Biochemist: The target is a transcriptional antiterminator from the Pseudomonas aeruginosa group, possibly just one domain of it.

Target sequence: MDGYRPIACDLHDYLEIACLYRYRLRLELDGDLCFEAEARTTLIQADQPGGDKAEYLEVEVDGATRLLRLDRLQSITALTEGALFRHVRLR

Starting minibinder: SLEEAIRALYEKQARRAEEAEEREGDSLEARRLRRSKRRLGMAVKALREGGDYELALRALERAMRLKDPEIEEELERIKKALEEKVAAQ

Predicted complex (target, then binder):
Amino acid sequence: MDGYRPIACDLHDYLEIACLYRYRLRLELDGDLCFEAEARTTLIQADQPGGDKAEYLEVEVDGATRLLRLDRLQSITALTEGALFRHVRLR
Amino acid sequence: SLEEAIRALYEKQARRAEEAEEREGDSLEARRLRRSKRRLGMAVKALREGGDYELALRALERAMRLKDPEIEEELERIKKALEEKVAAQ
Repeated sequence: MDGYRPIACDLHDYLEIACLYRYRLRLELDGDLCFEAEARTTLIQADQPGGDKAEYLEVEVDGATRLLRLDRLQSITALTEGALFRHVRLR
Repeated sequence: SLEEAIRALYEKQARRAEEAEEREGDSLEARRLRRSKRRLGMAVKALREGGDYELALRALERAMRLKDPEIEEELERIKKALEEKVAAQ
């Protein structure tokens, strides 16, 4: 079973923009999970010491930091006024 | 200048990203280097297009979060210089 499936490089540009400008995003993930968060950065790290590496989006929600697997992120929607994009499907 | 220092790092990371892609294809290491390059590019753009030291500092800090030992010392030097510029505004 594949542990992580990278998203397309051109779609990654939207995440970089969102993180640089700290957009508030509506995030849709696998399992019908949907919530809003502030984009902070993307990271590459292992789930566990010695495990396979994966890509994550670091966000802040209700004052707490969350790491979200990029390969489980179905879409992002920029909620910040004046954002450079609106809705982007990642998968 | 700070812009020139950041551009030098951008060019270094661009070469490293190309080499990684040739060696490994679209690997996570190649992606890490491309993100490093892109974030440094955003810092250069912020300085060149508007002298926006705060945005450049943010972009640089995001590049630092990638934890690349090859450029860490230079990034820290540039970060401190950017912080001084922001404080002087």

Structural biologist: All the structures and binding effects discussed here are computed predictions, not laboratory measurements.

Biochemist: The first design makes the replacement M42->F in the binder's helix 2. What happens?

Structural biologist: M42 rests against the target's L20. With phenylalanine, predicted affinity increases, and this design becomes the baseline. F42 keeps that contact, while binder R65 gains one with target L43 and binder R35 leaves target I44. The rigid ring may cover the nonpolar leucine better than flexible methionine does.

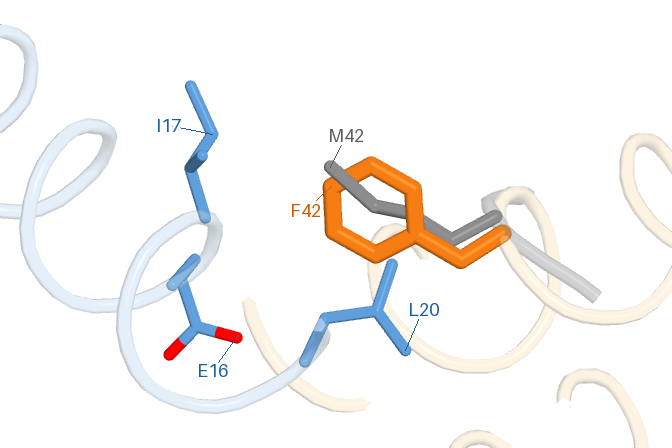
M42->F beside target E16, I17 and L20, with the old side chain gray, the new one orange and target residues blue. In every panel, a dashed line is a polar contact in that particular model; the discussion ignores those that don't recur across predictions.

Biochemist: What about L55->I, in helix 3?

Structural biologist: L55 sits against target L20 and Y21. The design ranks worse, so leucine stays. Isoleucine touches the same pair, though binder R32 loses contact with target I44. Branching close to the backbone may suit this helix less well.

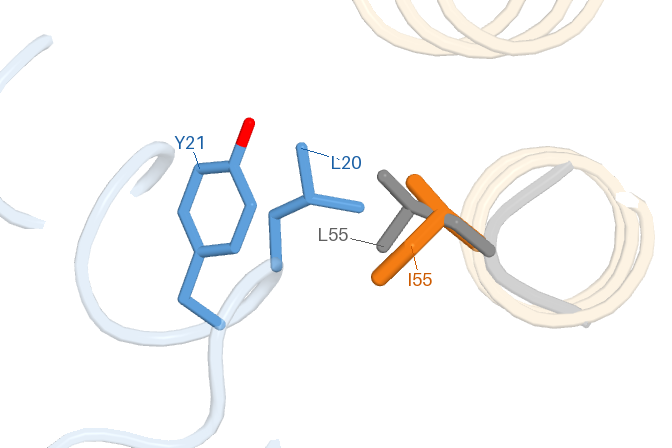
L55->I with target L20 and Y21.

Biochemist: How does R32->I fare in helix 2?

Structural biologist: R32 leans on target I44. Predicted affinity decreases sharply, and the baseline stands. Isoleucine still meets I44, but the neighboring binder R31 loses its salt bridge to target E55. That may contribute, although the contact at position 32 itself doesn't explain the drop.

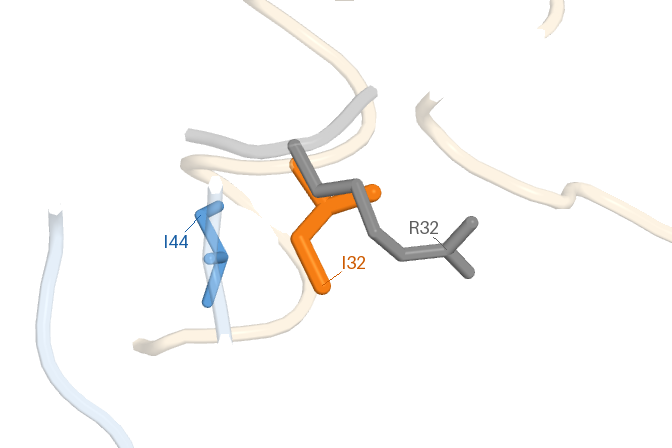
R32->I next to target I44.

Biochemist: And reversing a charge on that helix with R39->E?

Structural biologist: R39 forms a salt bridge with target E16 and hydrogen bonds with target T41 and T42, including the T42 backbone. The replacement is predicted to be very harmful and is dropped. The binder can't be placed reliably, so its new contacts are unknown. Glutamate probably repels E16 and cannot donate those hydrogen bonds.

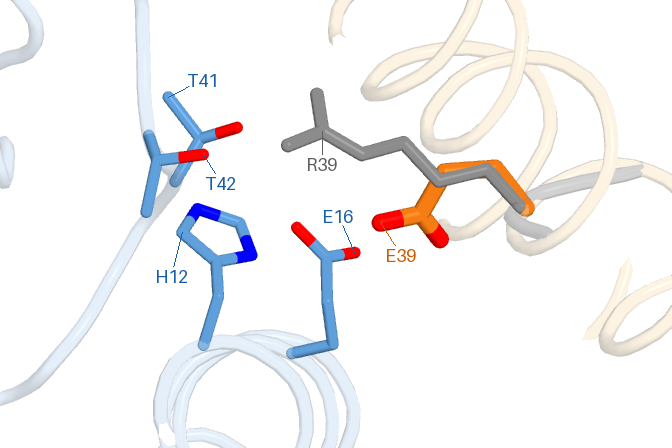
R39->E laid onto the baseline's pose, with target H12, E16, T41 and T42.

Biochemist: What does adding a hydroxyl, F42->Y, do?

Structural biologist: The baseline's F42 lies against target L20. Tyrosine is expected to hurt, so phenylalanine remains. The ring still meets L20, but binder R65 loses its contact with target L43. Perhaps the hydroxyl gives up water without finding a good partner.

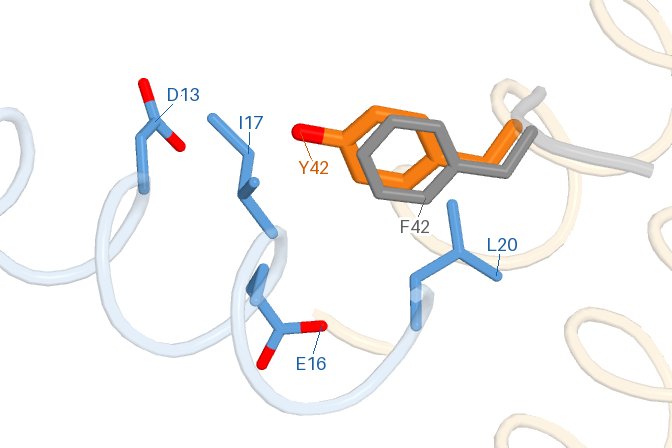
F42->Y among target D13, E16, I17 and L20.

Biochemist: What comes of R62->Y in helix 3?

Structural biologist: On the target, R62 forms a salt bridge with E16, touches C19 and T41, and hydrogen bonds to T41 and the R40 backbone. The design ranks worse and is set aside. Tyrosine hydrogen bonds to E16 and contacts E16, C19 and T41. Several neighbors shift, with binder R58 losing its hydrogen bond to the target's L20 backbone, which suggests the ring fits awkwardly.

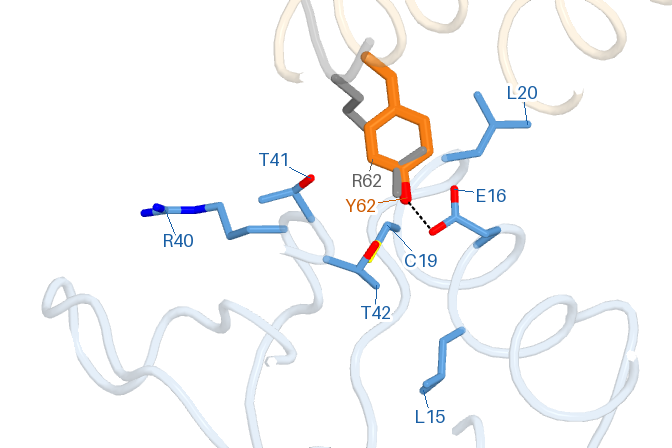
R62->Y with nearby target residues, including E16, C19, R40 and T41.

Biochemist: And R58->M, one turn away?

Structural biologist: R58 makes that bond to the target's L20 backbone and lies against target R22, despite their like charges. Methionine is predicted to destabilize the complex greatly, so arginine stays. M58 touches L20 without the hydrogen bond, and several helix 2 contacts rearrange. The bond seems to matter more than relief from charge repulsion.

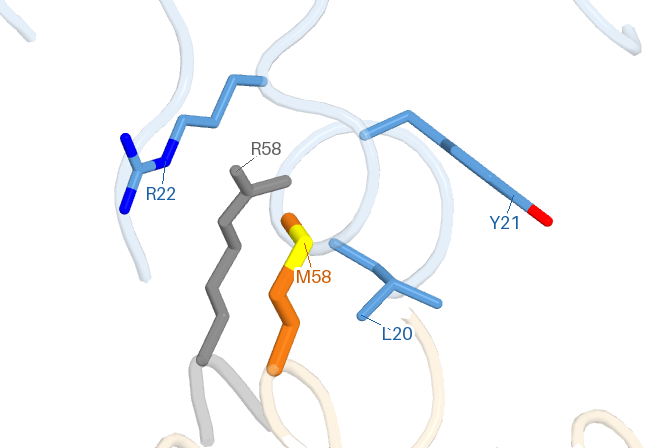
R58->M near target L20, Y21 and R22.

Biochemist: Further along helix 3, what about R65->Y?

Structural biologist: R65 contacts target L43 and forms a salt bridge with target E58. This design ranks far worse, leaving the baseline unchanged. Tyrosine touches target T41 and L43 and hydrogen bonds to E58, while binder R62 loses its bond to the target's R40 backbone. A neutral hydrogen bond is probably a poor substitute for the charge pair.

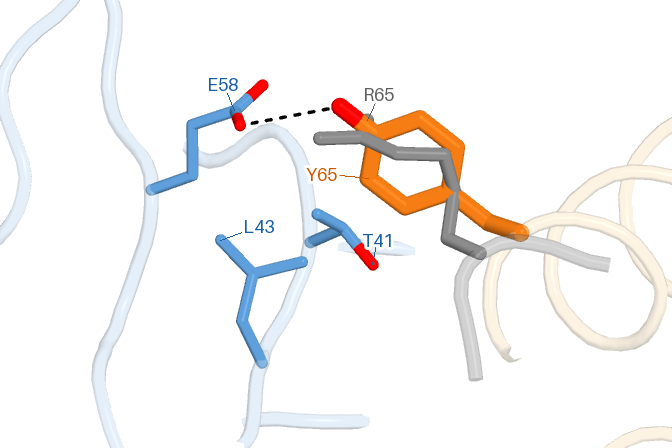
R65->Y with target T41, L43 and E58.

Biochemist: R31->K, in helix 2, exchanges one positive residue for another. How does it do?

Structural biologist: On the target, R31 rests on P6, hydrogen bonds to the I7 backbone and pairs with E55. Predicted affinity decreases steeply, and arginine is retained. Lysine makes none of those contacts and lies on target I44 instead. Arginine's longer reach and broad, hydrogen-donating tip likely matter beyond charge alone.

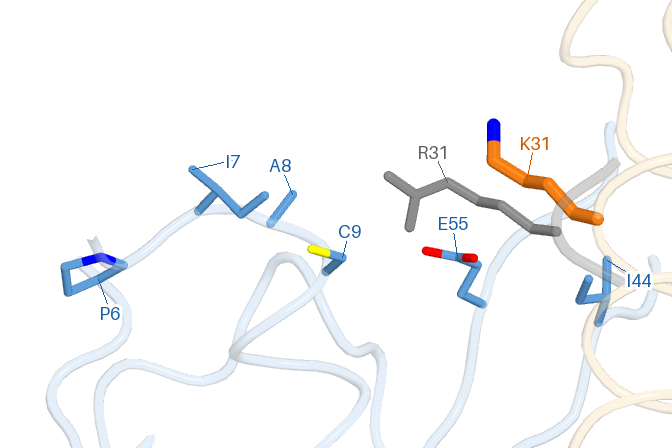
R31->K with target residues including P6, I7, I44 and E55.

Biochemist: Back at position 62, what does R62->T give?

Structural biologist: R62 spans target E16, C19, R40 and T41. Threonine is expected to hurt badly and is not adopted. It only grazes R40 and T41, so it is probably too short to fill the space.

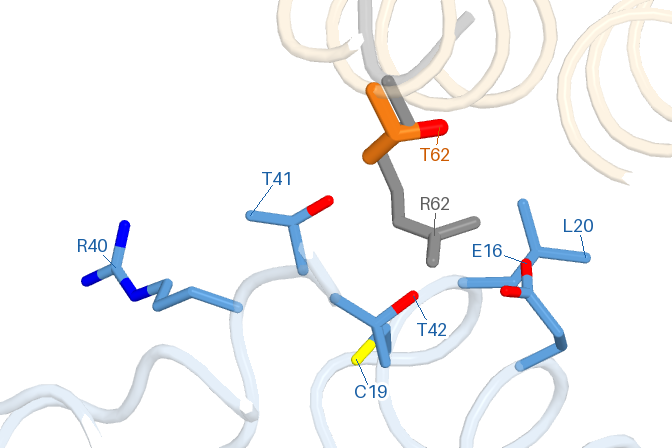
R62->T facing target E16, C19, L20, R40, T41 and T42.

Biochemist: How about R58->Y?

Structural biologist: R58 has its hydrogen bond to the target's L20 backbone and its contact with target R22. The design ranks far worse and is discarded. Tyrosine touches both residues but bonds to the target's C19 backbone instead, and binder L55 comes away from target L20 and Y21. The ring may displace its neighbor, and like methionine it lacks the original backbone bond.

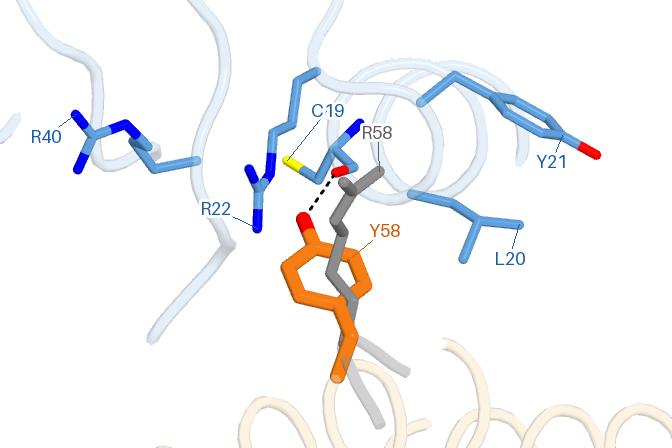
R58->Y beside target C19, L20, Y21, R22 and R40.

Biochemist: And R38->Y, in helix 2?

Structural biologist: R38 forms a salt bridge with target D13. The replacement is predicted to be harmful, so the baseline holds. Tyrosine hardly reaches D13, while binder R35 adds packing against target E55. The bulky ring may simply find no useful surface here.

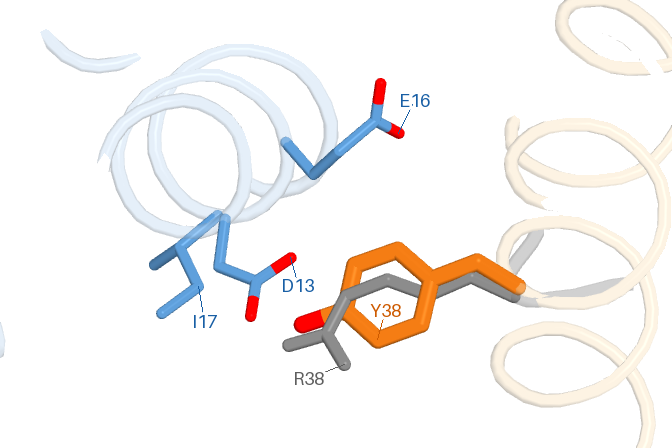
R38->Y near target D13, E16 and I17.

Biochemist: What happens with R62->M?

Structural biologist: R62 has polar links to target E16, R40 and T41, and rests against target C19. Methionine is predicted to stabilize the complex and joins F42 in the baseline. It trades those links for packing on target C19 and L20, and binder F42 gains contact with E16. Taken with tyrosine and threonine, this suggests the site suits a long, flexible side chain and doesn't require a charge.

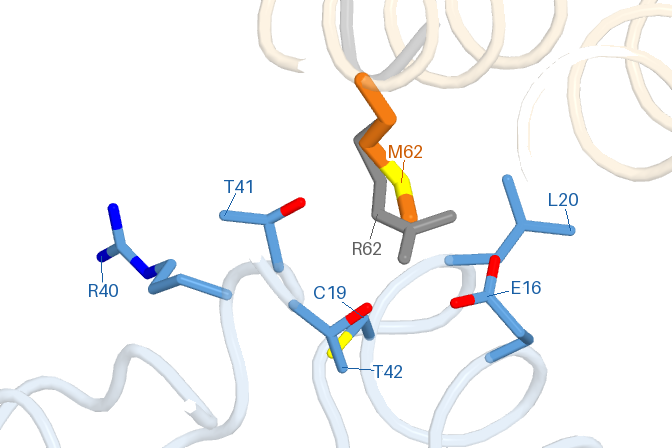
R62->M with target E16, C19, L20, R40, T41 and T42.

Biochemist: What about L28->F, near the start of helix 2?

Structural biologist: L28 contacts target I44, K53 and E55. Predicted affinity increases, and F28 is carried into the baseline. On the target, it keeps I44 and K53, leaves E55 and adds Y4 and A54. Binder F42 also reaches target I17, though binder R31 loses its bond to the target's I7 backbone. The larger ring probably fills this patch more completely.

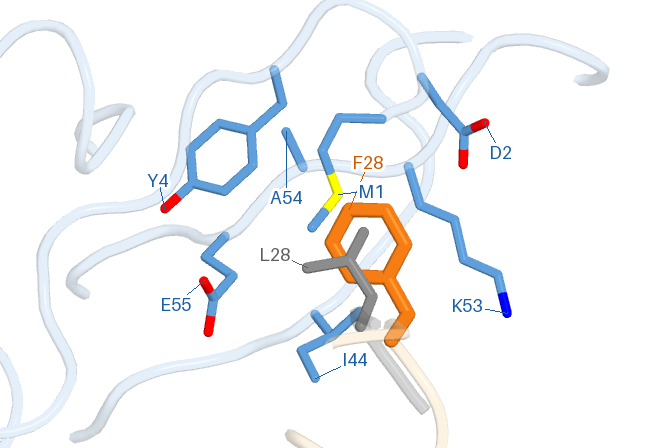
L28->F among target residues including Y4, I44, K53, A54 and E55.

Biochemist: How does R39->I compare with that baseline?

Structural biologist: R39 still links target E16, T41 and T42. The design ranks far worse, so arginine stays. Isoleucine only lies against E16. Binder R35 picks up a salt bridge to E16 and a contact with T42, apparently without making up the loss. Both replacements at position 39 point to the value of arginine's polar network.

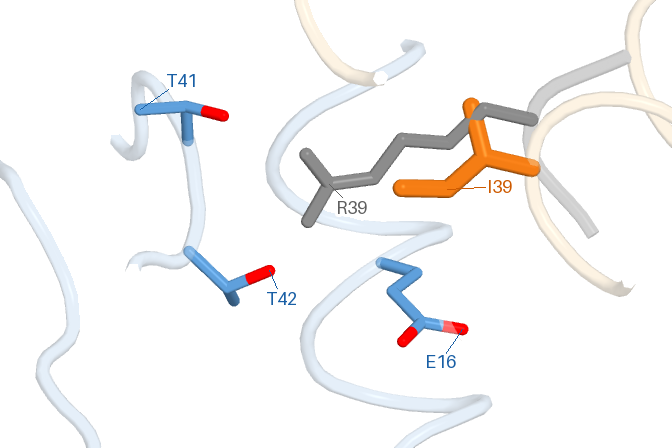
R39->I beside target E16, T41 and T42.

Biochemist: And R38->L?

Structural biologist: R38 is still paired with target D13. Leucine is predicted to be harmless, ranking about the same, and the baseline keeps arginine. L38 rests on target E16, binder F28 and M62 gain contact with target E55 and L20 respectively, and binder F42 loses target I17. New packing may offset the missing salt bridge in a way tyrosine does not.

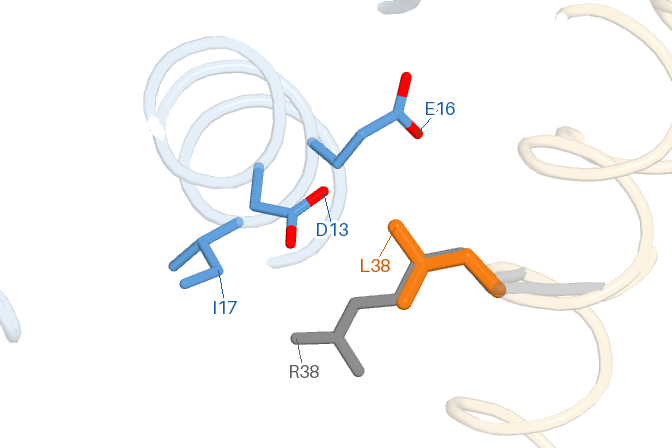
R38->L with target D13, E16 and I17.

Biochemist: What does D26->K do, in the loop before helix 2?

Structural biologist: D26 only brushes target P6. Predicted affinity decreases, and aspartate is kept. Lysine finds no consistent partner, while binder R34 gains contact with target C9 and binder F42 loses target I17. These contacts don't clearly explain the result.

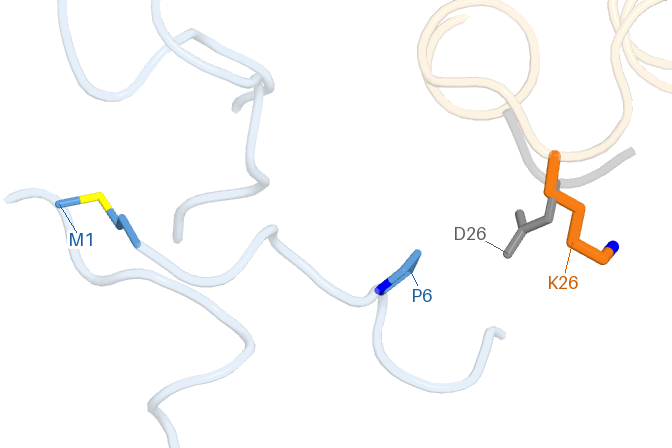
D26->K near target M1 and P6.

Biochemist: Which design is best overall?

Structural biologist: The one combining M42->F, R62->M and L28->F. It ranks far better than the start, and its interface is predicted with confidence.

Its sequence: SLEEAIRALYEKQARRAEEAEEREGDSFEARRLRRSKRRLGFAVKALREGGDYELALRALEMAMRLKDPEIEEELERIKKALEEKVAAQ

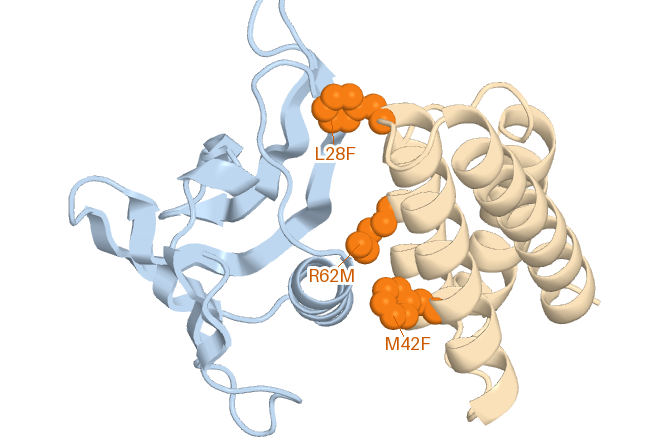
The whole final complex, with the target pale blue, the binder pale orange and side chains that differ from the start as orange spheres.

Biochemist: So what does this target want from a binder?

Structural biologist: The predictions favor well-fitted nonpolar side chains in two areas. Binder F28 covers the target's Y4, I44, K53 and A54. Binder F42, L55 and M62 cover the target helix from E16 to Y21, with a plain aromatic ring preferred at 42, leucine over isoleucine at 55, and a long, flexible chain at 62.

Around these, they favor arginines with specific partners: binder R31 with target E55, binder R39 with target E16, T41 and T42, binder R58 with the target's L20 backbone, and binder R65 with target E58. Binder R35 engages target H12 and E55, but no replacement tests it. Binder R32 and D26 are also preferred to their single alternatives, for less clear reasons, while position 38 accepts arginine or leucine.

The predictions argue against tyrosine at binder positions 38, 42, 58, 62 and 65, a short side chain at 62, lysine at 31, and giving up arginine's hydrogen bonds at 39 or 58.